Target, the bacilliredoxin BrxB: MNMDFNLFMNDIVRQARQEITAAGYTELKTAEEVDEALTKKGTTLVMVNSVCGCAGGIARPAAYHSVHYDKRPDQLVTVFAGQDKEATARARDYFEGYPPSSPSFAILKDGKIMKMVERHEIEGHEPMAVVAKLQEAFEEYCEEV

Starting design, a 63-residue minibinder: HPILQQFVNLLREFLGYYRIFLYYYRNASSERDKREIAESFLEMADMYADEFEELAEAYKYYQ

Predicted starting complex, target first:
Amino acid sequence: MNMDFNLFMNDIVRQARQEITAAGYTELKTAEEVDEALTKKGTTLVMVNSVCGCAGGIARPAAYHSVHYDKRPDQLVTVFAGQDKEATARARDYFEGYPPSSPSFAILKDGKIMKMVERHEIEGHEPMAVVAKLQEAFEEYCEEV
Amino acid sequence: HPILQQFVNLLREFLGYYRIFLYYYRNASSERDKREIAESFLEMADMYADEFEELAEAYKYYQ
Repeated sequence: MNMDFNLFMNDIVRQARQEITAAGYTELKTAEEVDEALTKKGTTLVMVNSVCGCAGGIARPAAYHSVHYDKRPDQLVTVFAGQDKEATARARDYFEGYPPSSPSFAILKDGKIMKMVERHEIEGHEPMAVVAKLQEAFEEYCEEV
Repeated sequence: HPILQQFVNLLREFLGYYRIFLYYYRNASSERDKREIAESFLEMADMYADEFEELAEAYKYYQ
């Protein structure tokens, strides 16, 4: 009985990580990993993962569906807010001009923030509306593959 | 204000987890089990505390 609650809690985090990695995003768990990934040449999509309901119901589905598109980021990475706090804090240093937001998406080009899709643009919207926002940004900043 | 509604929604989620936690905690048969349940809930509570702080910061930022 008590194992069910512990399994329930651990399963939320485990499922959140599995969903985003199965969608092709690389988890960044240290500040060094964030610096390595976010300073790369080209375009990088950073998904800020979260245990909240709108991350699971909207942001992760949108993350999955948005990358099945001819124009897409060169790198797909993720940080987990509230779990991987060092990596999350470091990633947010790159999101100049934006407050912290989870879940969220950041599009960087050559290490510079180009666009954020923040929690208020995610919560209360359909996943495909978020996909459309992301793909619109990919059209502007990304090369066709 | 959309951010205030996000705060209310997040609080409702957290209170839902608190009710589940209380059920398991009160029905646990050993002190070890109670401790493990409480420690698991504290980890969840810590994650939500971080998200509440994010909403507070965003609210100030967009004032």

The site on BrxB ran from a hydrophobic helical face (F5, F8, M9, I12, V13), past the segment from S50 to G53, to a more polar region where K85, R92 and R119 lay beside the loop from P99 to S102. The binder met it with helices 1 and 2. All structures and outcomes were computed rather than measured, with each mutation judged by how a structure prediction model rated the interface.

## Design 1: E51H/E54N

Two glutamates on binder helix 2 were replaced. E51 had hydrogen-bonded to target S50 and formed a salt bridge with R119, while E54 had paired with target R92, touched P100 and hydrogen-bonded to S102. The design was predicted to bind far worse. The model could not place it reliably, so no new contacts could be read, but losing both negative charges opposite arginines was a plausible cause.

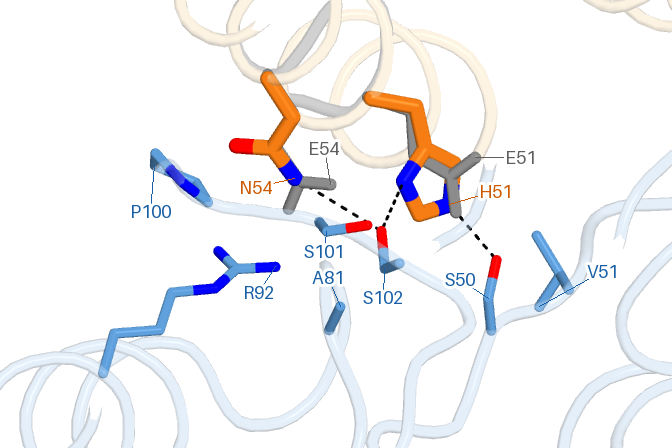
E51H/E54N near target S50, R92, P100 and S102, with old side chains gray, new ones orange and target residues blue. These views use one predicted model apiece and draw its polar contacts as dashes; the text counts only contacts that most of the models share.

## Design 2: Q6N/E57I

Q6 on helix 1 had rested against target R119 and H120, and E57 on helix 2 against target P100. By the model, this variant was more likely to bind, and it became the working design. Both new residues kept those contacts, and binder N6 added a hydrogen bond to target E123. Either that bond or a nonpolar neighbor for the proline ring may have helped.

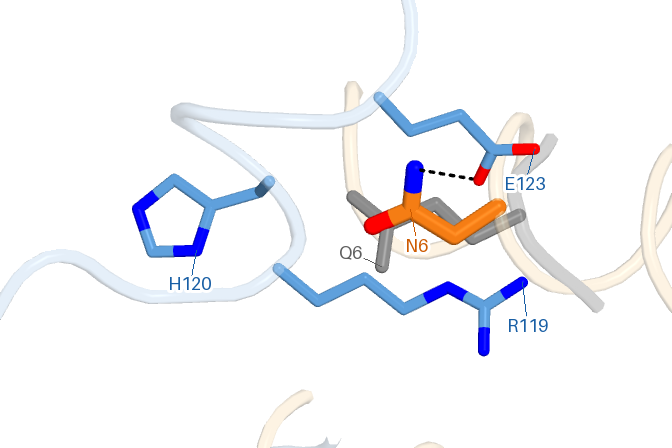
Q6N with target R119, H120 and E123.

## Design 3: L10N/N27V

On helix 1, L10 had only grazed target C52 and R119, and N27 had no lasting contact. Predicted binding was about the same, and neither mutation was kept. N10 formed a hydrogen bond to target R119, a reminder that an added bond need not bring a net gain.

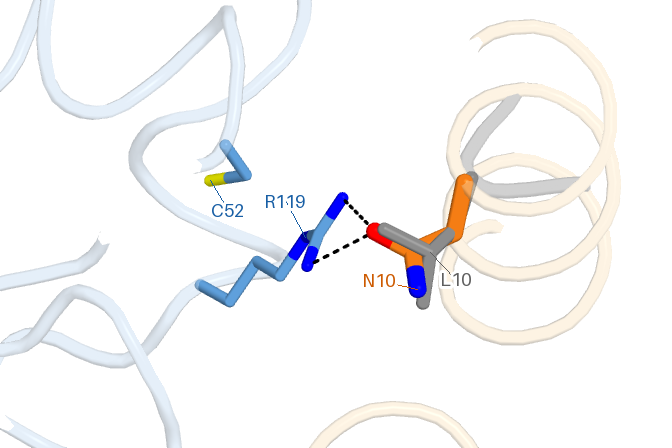
L10N with target C52 and R119.

## Design 4: D33L/M47Q

On helix 2, D33 had no consistent partner, whereas M47 lay against target V51, G82 and Q83. The model found the variant about as likely to bind, so the working design stood. L33 remained unengaged, and Q47 kept the methionine's neighbors while hydrogen-bonding to target Q83. Glutamine's similar length probably let it fill the same space.

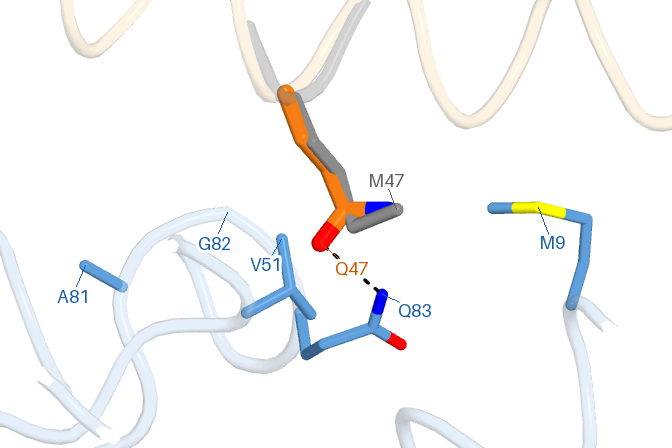
M47Q beside target V51, G82 and Q83.

## Design 5: E13Y/Y24L

On helix 1, E13 had touched target C52 and hydrogen-bonded to the backbone of G53, and Y24 had covered target M1 and F5. Predicted binding was far worse. Y13 lay against target G53 without the hydrogen bond, and L24 met target D4 and F5. The lost bond, the lost aromatic ring at position 24, or both could have been responsible.

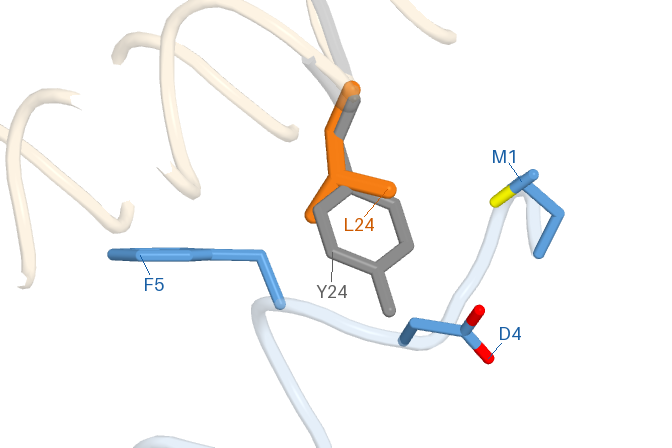
Y24L with target M1, D4 and F5.

## Design 6: E13F/E51T

These mutations removed the glutamate beside target C52 and G53 and the one bonded to target S50 and R119. The result was less likely to bind, by the model. F13 touched target G53 and T51 touched target C52, but neither reproduced the polar bonds. Simple packing appeared to be a poor substitute for them.

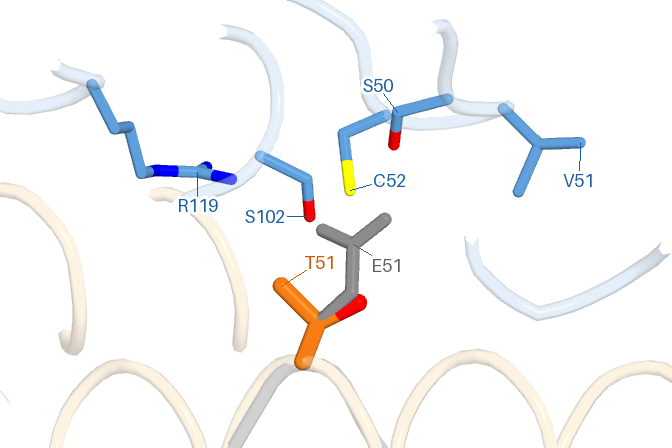
E51T among target S50, C52, S102 and R119.

## Design 7: E13I/L55F

E13 had held the backbone of target G53, while L55 on helix 2 had just brushed target R119. The model rated this design far less likely to bind and found no dependable placement for it. An isoleucine side chain cannot accept a hydrogen bond, and phenylalanine may have crowded its surroundings, but the two effects could not be separated.

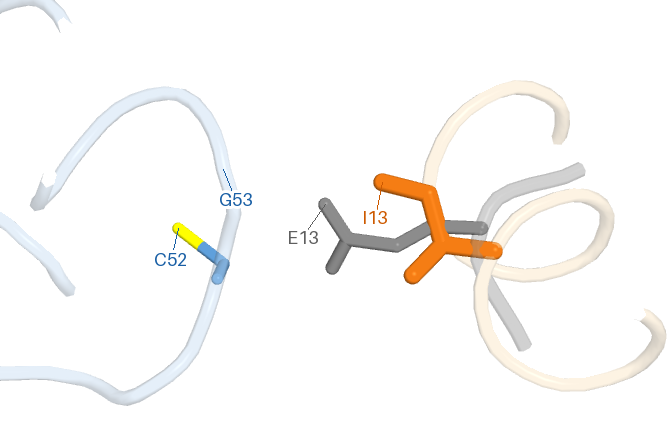
E13I with target C52 and G53.

## Design 8: D33E/D50E

Two aspartates on helix 2 were lengthened: D33, without a stable contact, and D50, salt-bridged to target K85. The prediction was essentially unchanged, and the mutations were set aside. E50 kept the bridge and packed against the lysine, while E33 scarcely reached target N2. The flexible lysine seemed to accommodate either length of acid.

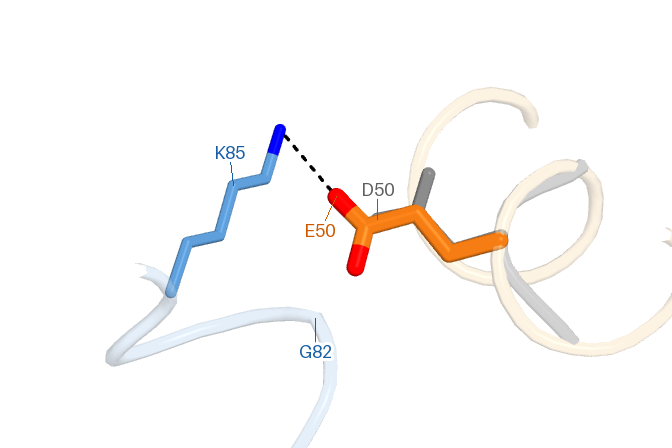
D50E with target G82 and K85.

## Design 9: S40T/M44F

On helix 2, S40 had touched target F5 and hydrogen-bonded to target N6, and M44 had leaned on target M9. The pair was predicted to bind better and was carried forward. T40 preserved the serine's contacts and also reached target M9, while F44 spread across target M9, I12 and V51. Binder Y48 also gained contact with that valine. Fuller coverage of the hydrophobic face was the likely reason, although neither mutation was tested alone.

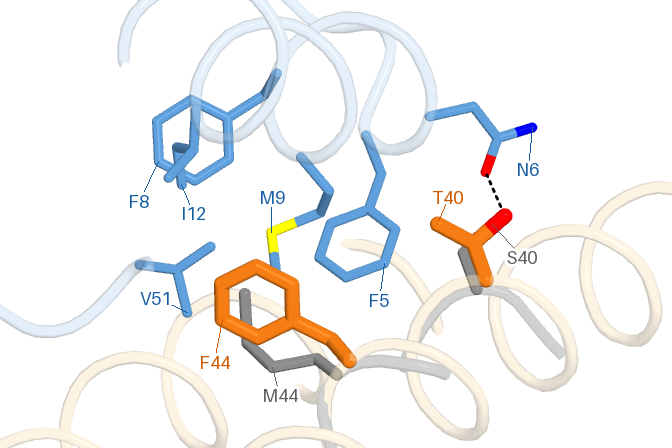
S40T/M44F against target F5, N6, M9, I12 and V51.

## Design 10: F7M/L10N

On helix 1, F7 had made no persistent contact, and L10 lay at the fringe of target C52 and R119. This variant was more likely to bind, by the model, and replaced the working design. M7 had no steady partner either, and N10 only skimmed target R119, so their own contacts did not explain the gain. Elsewhere, F44 reached target V13 and L55 settled against target R119 as binder N6 left it, suggesting a small shift in fit.

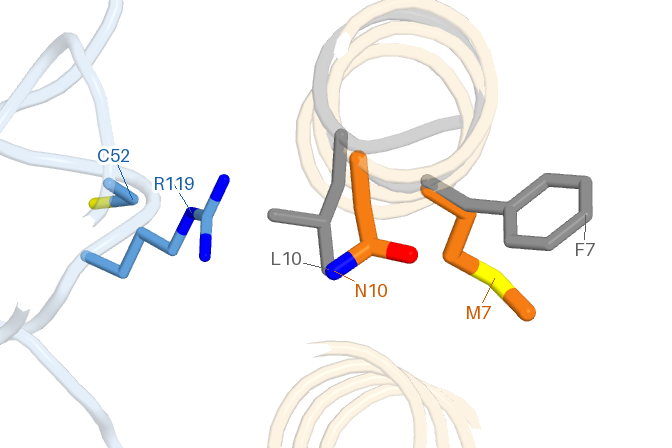
F7M/L10N with target C52 and R119.

## Design 11: D33M/E54T

In the working design, D33 touched target N2, and E54 engaged target R92, P100 and S102. Replacing both made predicted binding worse. M33 kept its neighbor, but T54 merely lay against target P100 and S101, and the bridge from D50 to target K85 also disappeared. Threonine, short and uncharged, probably could not stand in for the glutamate's polar bonds.

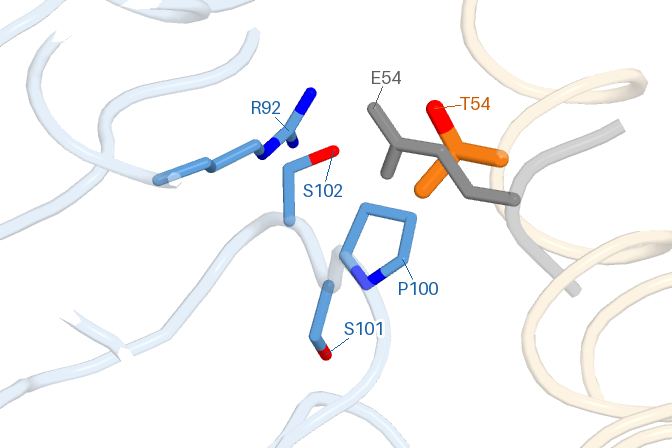
E54T with target R92, P100, S101 and S102.

## Design 12: I37M/E54F

I37 on helix 2 had sat against target N2 and F5, and E54 had linked target R92 to S102. The design was predicted to bind worse. M37 retained only target F5, while F54 packed against target R92 and P100 with no salt bridge or hydrogen bonds. Reaching the arginine was apparently not enough without a carboxylate, though I37M may have contributed.

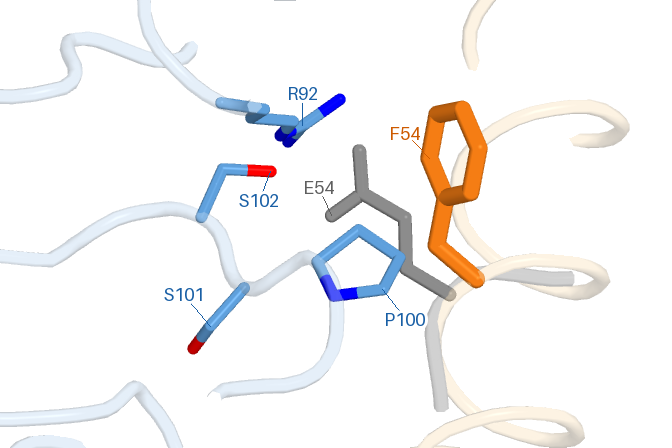
E54F beside target R92, P100 and S102.

## Design 13: F21L/D33N

F21 on helix 1 had contacted target F5, and D33 had contacted target N2. By the model, the variant was far less likely to bind. Both replacements kept the same partners, so the contacts left the large drop unexplained. Since other mutations at position 33 had been tolerated in designs 4 and 8, suspicion fell on the loss of aromatic packing at position 21.

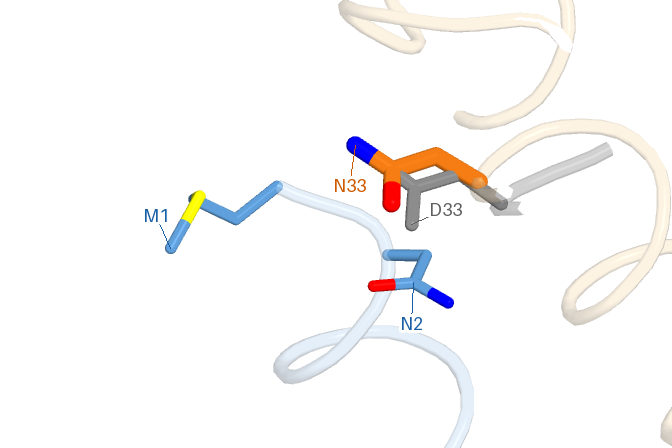
D33N with target M1 and N2.

## Design 14: N6Y/M47H

Binder N6 had touched target H120 and hydrogen-bonded to E123, and M47 had fitted against target V51, G82 and Q83. The model predicted worse binding. Y6 bonded to the backbone of target E123, and H47 bonded to target S50 but left G82 and Q83. Binder D50 also lost its bridge to target K85. The new bonds seemingly did not repay the contacts given up.

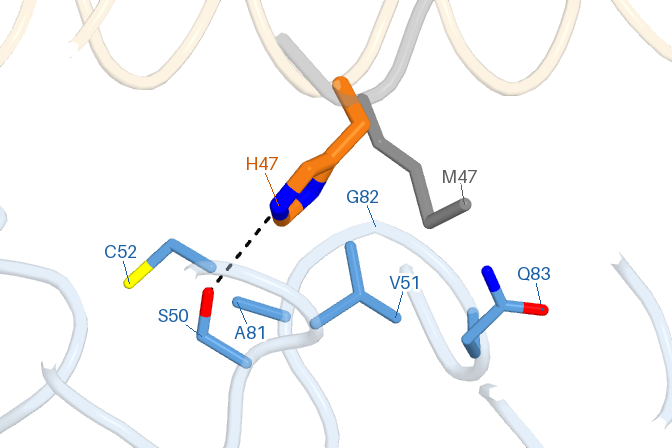
M47H among target S50, V51, G82 and Q83.

## Design 15: I37R/E51N

I37 had packed against target N2 and F5, while E51 had bonded to target S50 and R119 and touched S102. This design came out less likely to bind in the model. R37 kept only target F5, and N51 made merely glancing contacts. Asparagine was probably too short and lacked the charge for the salt bridge, and an arginine beside the hydrophobic face may have added a cost.

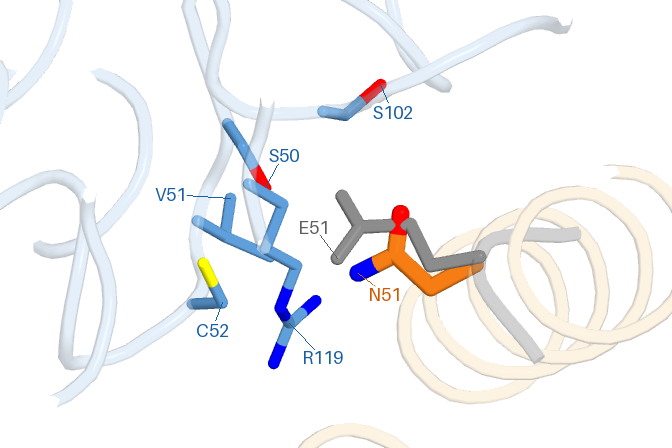
E51N with target S50, C52, S102 and R119.

## Design 16: D33T/E54S

Small hydroxyl residues replaced D33, next to target N2, and E54, the partner of target R92, P100 and S102. Predicted binding was worse. T33 had no regular contact, and S54 kept only target P100. As with threonine and phenylalanine at position 54, the missing salt bridge and hydrogen bonds offered the simplest explanation.

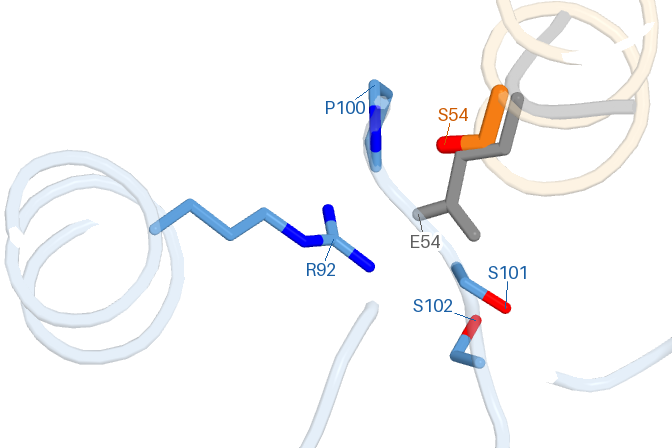
E54S near target R92, P100 and S102.

## Design 17: E13Q/I20L

On helix 1, E13 had hydrogen-bonded to the backbone of target G53 while lying near the like-charged target E123, and I20 had touched target F5 and F8. The variant was predicted to bind worse. Q13 kept the bond and L20 kept both neighbors, although binder Y17 lost target F8. A neutral amide may have been a weaker acceptor than the carboxylate, or leucine's different branching may have disturbed the packing.

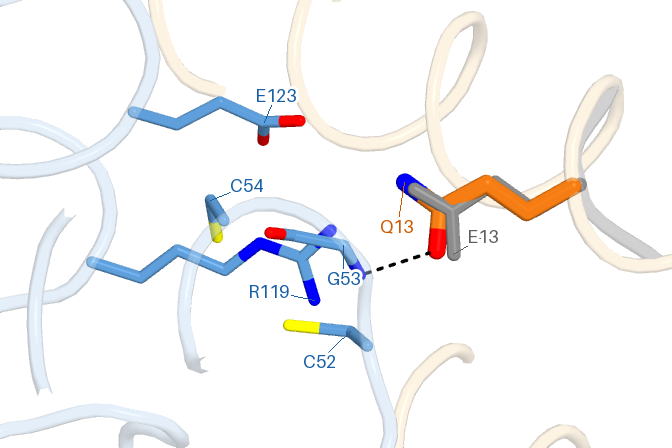
E13Q with target C52, G53, C54 and E123.

## What the target favored

The best overall was design 10, which combined Q6N/E57I, S40T/M44F and F7M/L10N and was predicted to bind far better than the start, with a confidently modelled interface.

Its sequence: HPILQNMVNNLREFLGYYRIFLYYYRNASSERDKREIAETFLEFADMYADEFEELAIAYKYYQ

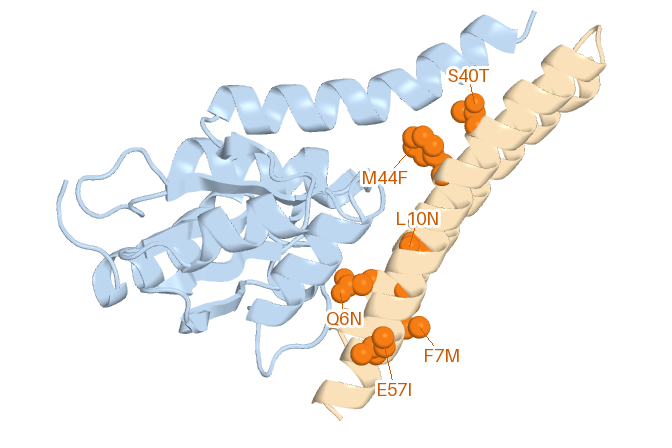
The final complex, with the target pale blue, the binder pale orange and the side chains that differ from the start as orange spheres.

The predictions favored broad nonpolar coverage of the target's helical face, supplied by binder Y17, I20, F21, Y24, I37, F41 and F44, with T40 combining packing and a hydrogen bond. They also favored glutamate at three binder positions: 13 for the backbone of target G53, 51 for target S50 and R119, and 54 for target R92 and S102. At the edges, the preferred design placed binder N6 by target E123 and I57 on target P100. Binder position 47 tolerated glutamine, and position 50 took either acid opposite target K85.

The changes to avoid, by the model, were above all replacements of those three glutamates, since every design lacking one fared worse. Designs that traded the aromatic ring at binder position 21 or 24 for leucine also fell sharply. Because the mutations came in pairs, these preferences were best supported where different substitutions at one position pointed the same way.